# Side-chain substitutions in a minibinder against a Mogibacterium protein

The target is a single-strand binding family protein from Mogibacterium.

Target sequence: MNISSKQEARVFDVKKAENRKNTVSARISTYEGKTKDEKAKYSSWNAAFVGDAYDKATELENKDKIILTNAKVENNYDKEKEKLYLNVTIFDFELLGEDE

Starting binder sequence: QSFMEARAEVFRLAEQFRIAFRGGDYARARRYFDQINDVEDQHPALYYDYEVEAALMRLDNMIEDYAEEQNN

Backbone model:
Amino acid sequence: MNISSKQEARVFDVKKAENRKNTVSARISTYEGKTKDEKAKYSSWNAAFVGDAYDKATELENKDKIILTNAKVENNYDKEKEKLYLNVTIFDFELLGEDE
Amino acid sequence: QSFMEARAEVFRLAEQFRIAFRGGDYARARRYFDQINDVEDQHPALYYDYEVEAALMRLDNMIEDYAEEQNN
Repeated sequence: MNISSKQEARVFDVKKAENRKNTVSARISTYEGKTKDEKAKYSSWNAAFVGDAYDKATELENKDKIILTNAKVENNYDKEKEKLYLNVTIFDFELLGEDE
Repeated sequence: QSFMEARAEVFRLAEQFRIAFRGGDYARARRYFDQINDVEDQHPALYYDYEVEAALMRLDNMIEDYAEEQNN
């Protein structure tokens, strides 16, 4: 994720969260540049669309492109599971659409 | 109940959820999660709080991980 520019992301597995009110969950993919071998590198993140982003996110479809405009990024290390979760809580975004 | 007291209550309920969930008491964990939803209903400003919503994502991580284990 590059914080000095508009952060584009593509959404996957978009669904309304079952146990939380007013929340859309998804996976998001961010372009991170190219490797030494000139191959595109992507990062994958757990995402939740909350607050004002929830209303806009109910219209999202898989593979839609967005720009993150207000989000909290954190890792969550579960010591008992010894597992790292990469979480992005999204409070606002802009939809770019597929036709671009 | 003030915003800050409600906020602190969400964090306490989240910890109670974690304890119940790890102990296998999923019905009790569900009741704690429902109480968190009730606190947010009574104090909608919490829904825009960065720390509260990030804490709830951490609970979602536990639930999703458990669901994946059950599907193996």

All structures and outcomes described here are computed, not measured by experiment.

## 1. Variant A54→R

With A54→R, in helix 4 of the binder, the modelled interface improves over the starting design. Alanine rests against target K72, whereas arginine reaches target E74 and forms a salt bridge. Nearby, binder Y50 trades a hydrogen bond to target N70 for contact with T89. The gain probably comes from placing a long, positive side chain beside an acidic one, and the substitution is kept.

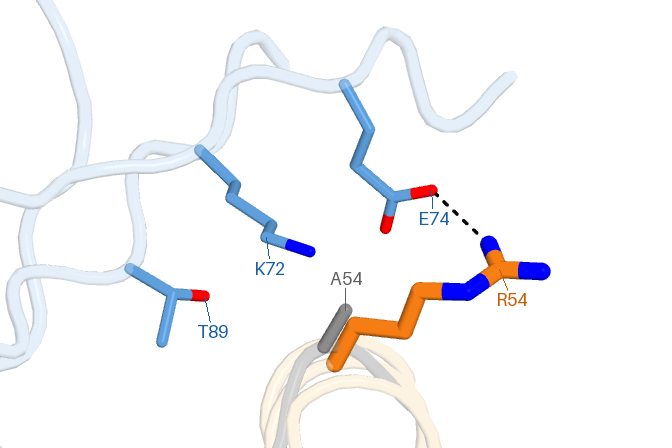
Binder substitution A54→R, with the old side chain in gray, the new one in orange, and target K72, E74 and T89 in blue. In every panel, a dashed line is a polar contact in that particular model; the text follows the consensus of the predictions, so the two can differ.

## 2. Variant N61→M

Further along helix 4, N61→M comes out about level with the best design so far. Asparagine hydrogen-bonds to target N76 and N87 and lies against Y85. Methionine gives up those bonds, stays against Y85 and also touches target N46, while binder D60 gains a hydrogen bond to target N19. Gains and losses appear to cancel, and N61 stays.

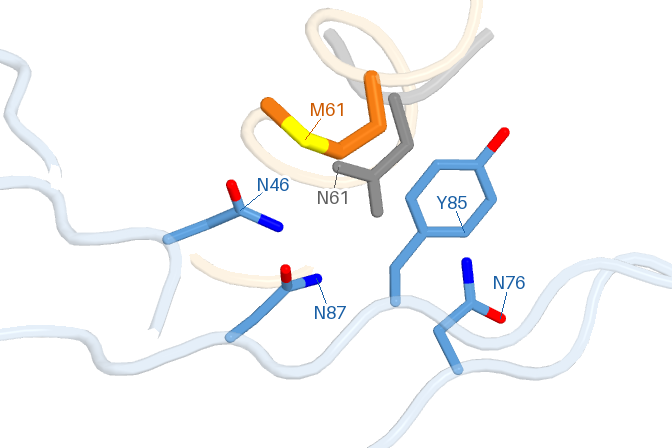
Binder substitution N61→M beside target N46, N76, Y85 and N87.

## 3. Variant M57→F

The helix 4 substitution M57→F comes out ahead in the prediction. Both side chains lie on the target strands at N46, A47, A48 and N87, so no new partner explains the difference. A flat, rigid ring may cover this patch of small residues more completely than flexible methionine does. F57 is carried forward alongside R54.

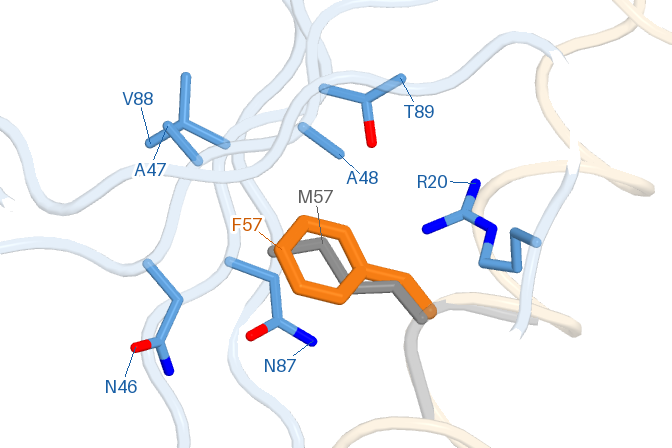
Binder substitution M57→F among target residues including N46, A47, A48 and N87.

## 4. Variant N37→E

N37→E, in helix 2, falls far behind in the prediction. Asparagine hydrogen-bonds to the backbone of target N19 and leans on K21 in the same loop. The glutamate variant cannot be placed reliably on the target, so its contacts are unknown. One possibility is that the loop needs a hydrogen-bond donor, which an amide supplies and a carboxylate does not. The binder retains N37.

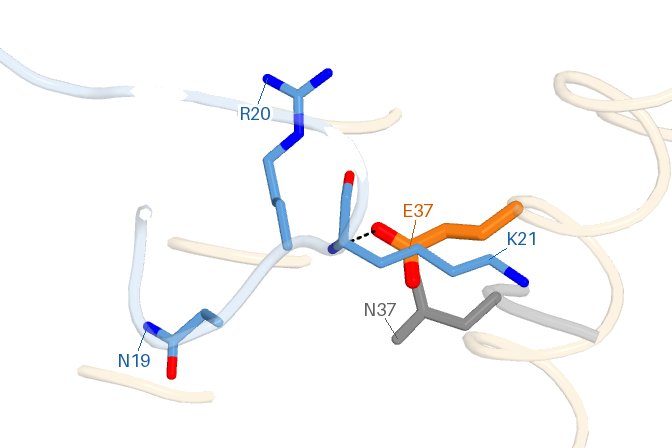
Binder substitution N37→E with target N19, R20 and K21.

## 5. Variant R58→T

When helix 4 carries R58→T, the modelled interface deteriorates sharply. Arginine forms a salt bridge with target E74 and lies against N76; threonine preserves only the N76 contact. Binder D41 also ceases to rest against target K21. The short, neutral side chain seems to lack both the reach and the charge to engage E74, and the substitution is dropped.

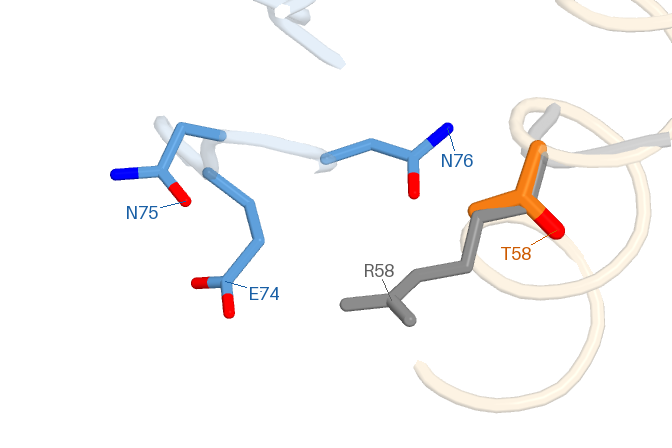
Binder substitution R58→T near target E74, N75 and N76.

## 6. Variant R54→K

R54→K leaves the modelled interface essentially unchanged in quality. Lysine still lies against target E74, although it does not reproduce arginine's salt bridge. This suggests that a long, positive side chain near the glutamate matters more than the exact geometry of the ion pair. The best design so far keeps R54.

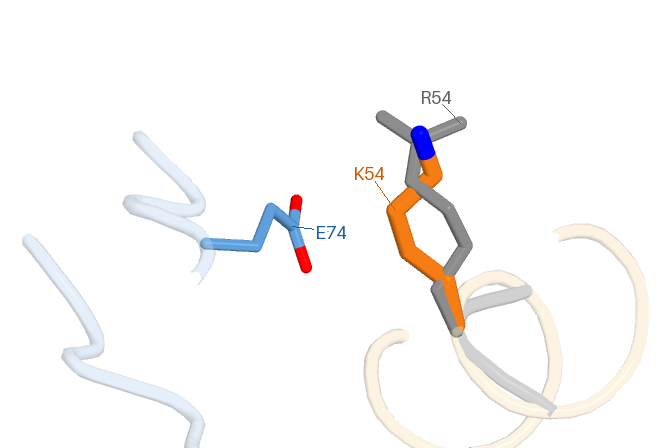
Binder substitution R54→K next to target E74.

## 7. Variant N61→K

The N61→K variant comes out far behind in the prediction. Asparagine's hydrogen bonds to target N76 and N87 and its contact with Y85 disappear, and lysine finds no lasting partner. The binder shifts position, and its D60 loses a salt bridge with target R20. Since methionine is tolerated here, charge is a likelier problem than length, perhaps because target K81 and K83 lie in this region. N61 is retained.

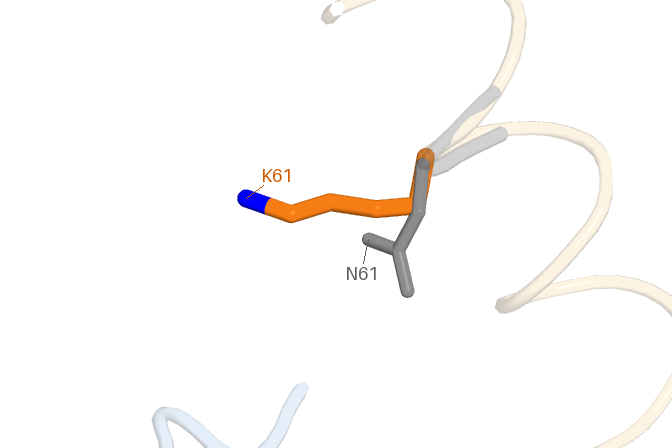
Binder substitution N61→K, with the old binder laid onto the new pose and no target residue close enough to be drawn.

## 8. Variant F57→Y

With F57→Y, the modelled interface deteriorates greatly. Tyrosine still touches target A48 and N87, adds V88 and hydrogen-bonds to the backbone of N46, but it loses phenylalanine's close fit against N46 and A47. Accommodating the hydroxyl may displace the ring, in which case the new hydrogen bond costs more than it returns. F57 remains.

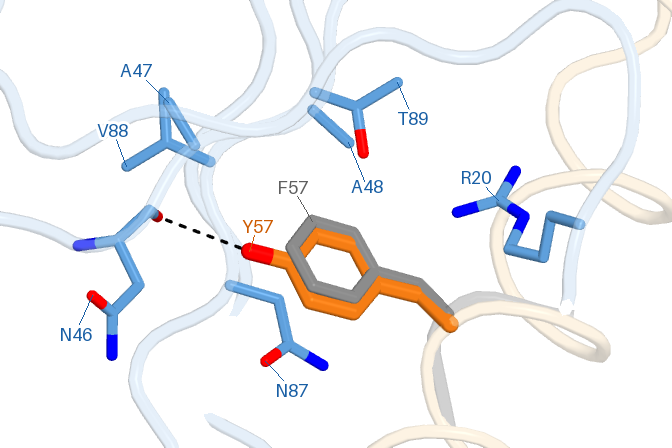
Binder substitution F57→Y among target residues including N46, A47, A48, N87 and V88.

## 9. Variant R54→L

R54→L puts the design far behind in the prediction. Leucine abandons target E74 and settles against K72, as the original alanine does. Its neighbours also revert: binder Y50 leaves target T89 and bonds again to N70, and binder E53 regains contact with target F91. Taken with the lysine variant, this suggests that hydrophobic bulk cannot replace a positive group reaching toward E74. Arginine is kept.

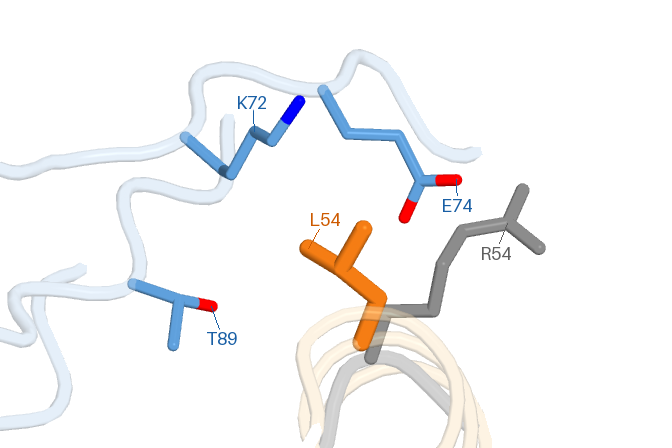
Binder substitution R54→L with target K72, E74 and T89.

## 10. Variant E69→V

Near the end of helix 4, E69→V comes out behind in the prediction. Glutamate forms a salt bridge with K81 in a target loop, while valine makes no persistent contact. Binder D65 now rests against that lysine, but apparently does not make up for the missing charge pair. E69 stays.

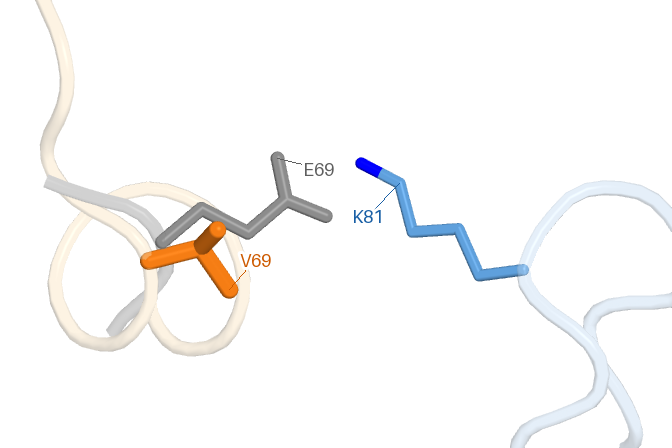
Binder substitution E69→V beside target K81.

## 11. Variant F57→L

The modelled interface deteriorates severely with F57→L. Phenylalanine covers target N46, A47, A48 and N87, whereas the leucine variant yields no trustworthy binding arrangement. Hydrophobicity alone therefore seems insufficient. Leucine is branched and shorter than either phenylalanine or methionine, and may be unable to span the patch. It is not adopted.

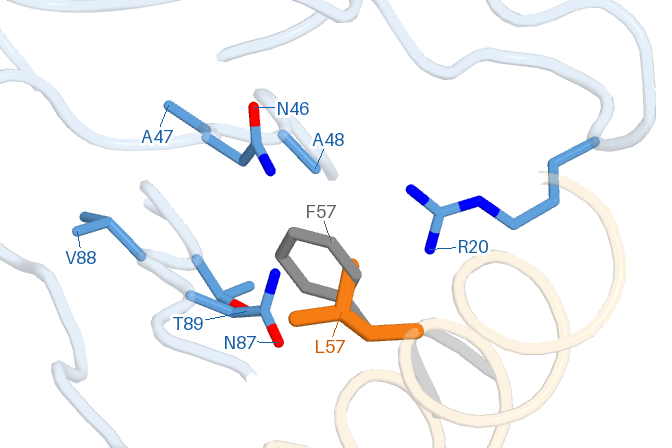
Binder substitution F57→L with target residues including N46, A47, A48 and N87.

## 12. Variant D41→W

In helix 2, D41→W leaves the design well behind in the prediction, by a large margin. Aspartate sits against target K21 and forms a salt bridge with it; tryptophan only grazes the adjacent N22. This basic loop appears to reward a complementary charge and to offer little surface for a large ring. The binder keeps D41.

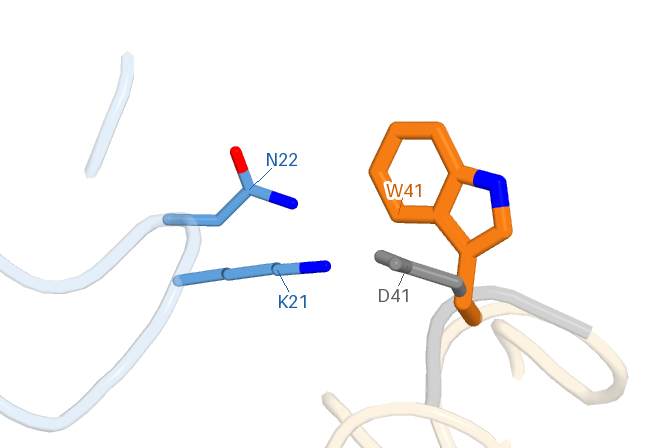
Binder substitution D41→W near target K21 and N22.

## 13. Variant Y50→K

Y50→K, early in helix 4, makes the modelled interface deteriorate markedly. Tyrosine lies against target K72, T89 and F91. Lysine keeps K72 and F91 and hydrogen-bonds to target N2, but loses T89. Further along the helix, binder F57 parts from target N46, binder R58 loses its salt bridge to target E74, and binder N61 its hydrogen bond to target N76. The ring may help seat the whole helix, and a positive charge beside K72 is probably unfavorable. Y50 is retained.

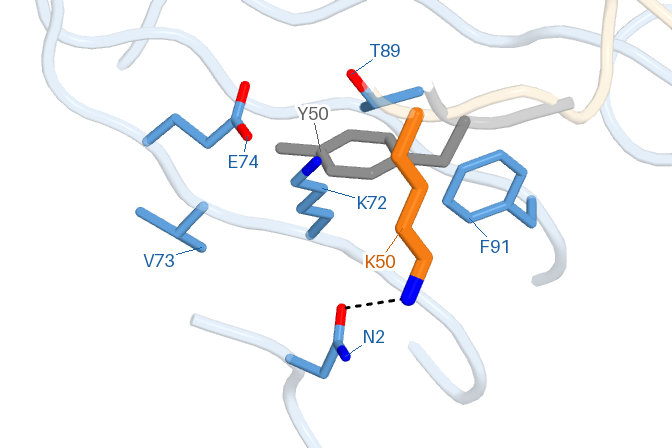
Binder substitution Y50→K among target residues including N2, K72, T89 and F91.

## 14. Variant E53→W

Also in helix 4, E53→W comes out far behind in the prediction. Glutamate forms a salt bridge with target R20 and touches V50. With tryptophan, no dependable placement of the binder emerges. Lost charge pairing and added bulk are both plausible causes, and this variant cannot separate them. E53 stays.

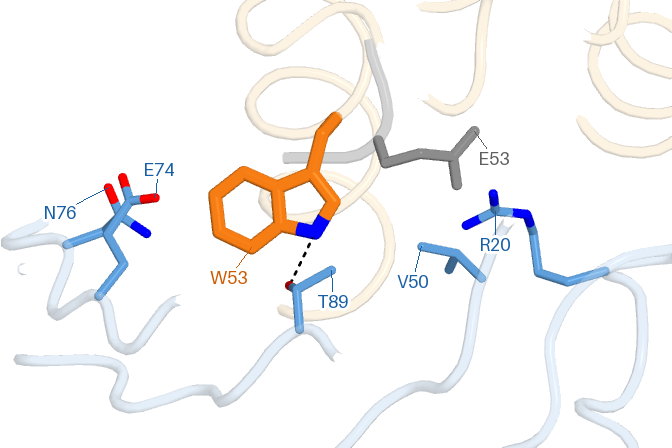
Binder substitution E53→W with target R20, V50, E74, N76 and T89.

## 15. Variant E68→I

The modelled interface deteriorates with E68→I, toward the end of helix 4. In the best design so far, this glutamate forms a salt bridge with target K83. Isoleucine has no stable partner, and the distant binder D41 no longer rests against target K21. As at binder position 69, an acidic side chain seems better suited to the target's lysines than a branched hydrophobic one. E68 is kept.

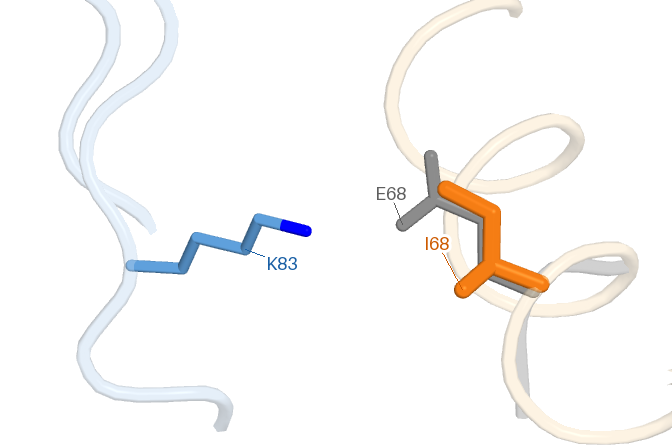
Binder substitution E68→I beside target K83.

## 16. Variant L56→V

L56→V, in helix 4, comes out far ahead in the prediction. Both residues touch target R20, and the contact changes lie elsewhere. In helix 2, binder R30 now meets target N19, binder N37 meets target R20, and binder D38 forms a salt bridge with target K21. Binder D60 loses its salt bridge with R20, and binder I63 its contact with N19. The smaller side chain may let this target loop settle closer to helix 2. V56 joins R54 and F57.

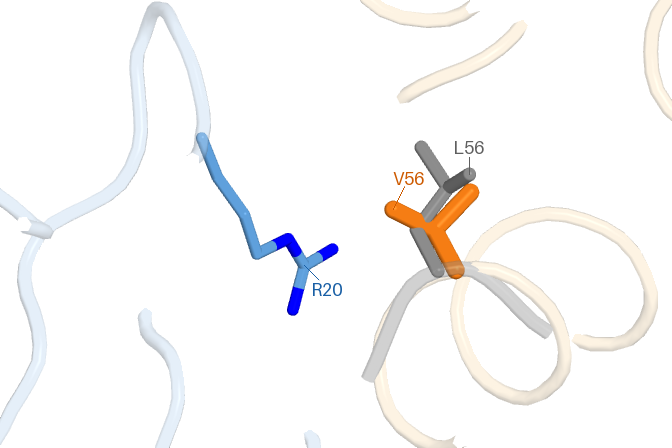
Binder substitution L56→V next to target R20.

## 17. Variant F57→N

With F57→N, the design drops far behind in the prediction. Phenylalanine lies across target N46, A47, A48 and N87, but the position of the asparagine variant is too uncertain to assign contacts. A short polar amide presumably cannot replace the ring's broad nonpolar face. F57 is retained.

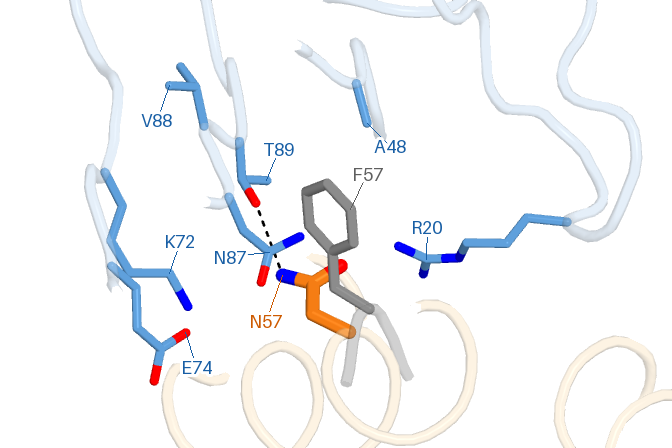
Binder substitution F57→N with target residues including A48, N87, V88 and T89.

## The resulting design

The best design overall carries A54→R/L56→V/M57→F. It comes out far ahead of the starting design, and its interface is predicted with confidence.

Final binder sequence: QSFMEARAEVFRLAEQFRIAFRGGDYARARRYFDQINDVEDQHPALYYDYEVERAVFRLDNMIEDYAEEQNN

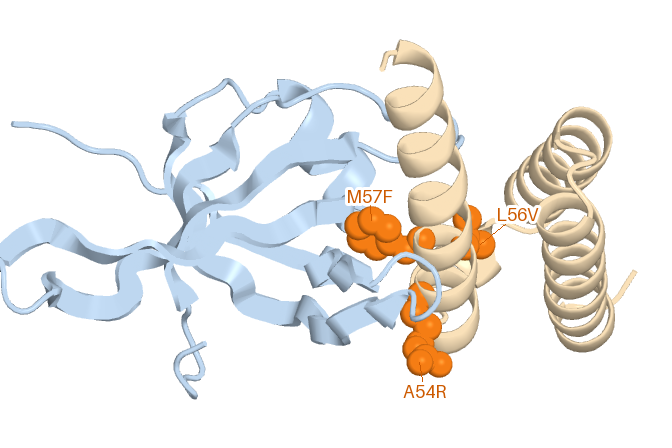
The whole final complex, with the target in pale blue, the binder in pale orange, and side chains that differ from the start as orange spheres.

## What the target wants from a binder

The predictions favor a helix 4 that presents aromatic side chains to the target's strands. Binder position 57 does best with phenylalanine over target N46, A47, A48 and N87. Methionine serves less well, and leucine, tyrosine and asparagine fare very poorly. At binder position 50, tyrosine is strongly preferred to lysine against target K72, T89 and F91.

Around these rings, the predictions favor complementary charges. Target E74 is best met by arginine or lysine at binder position 54 and arginine at 58. Acidic residues at binder positions 41, 53, 68 and 69 pair with target K21, R20, K83 and K81, respectively. Binder position 61 accepts neutral asparagine or methionine, but not lysine.

At the target loop from N19 to K21, the favored binder residues are asparagine over glutamate at position 37 and compact valine over leucine at 56. The changes to avoid, as modelled, are replacing salt-bridging residues with uncharged ones, introducing the charges tried at positions 37, 50 and 61, and making position 57 shorter or more polar.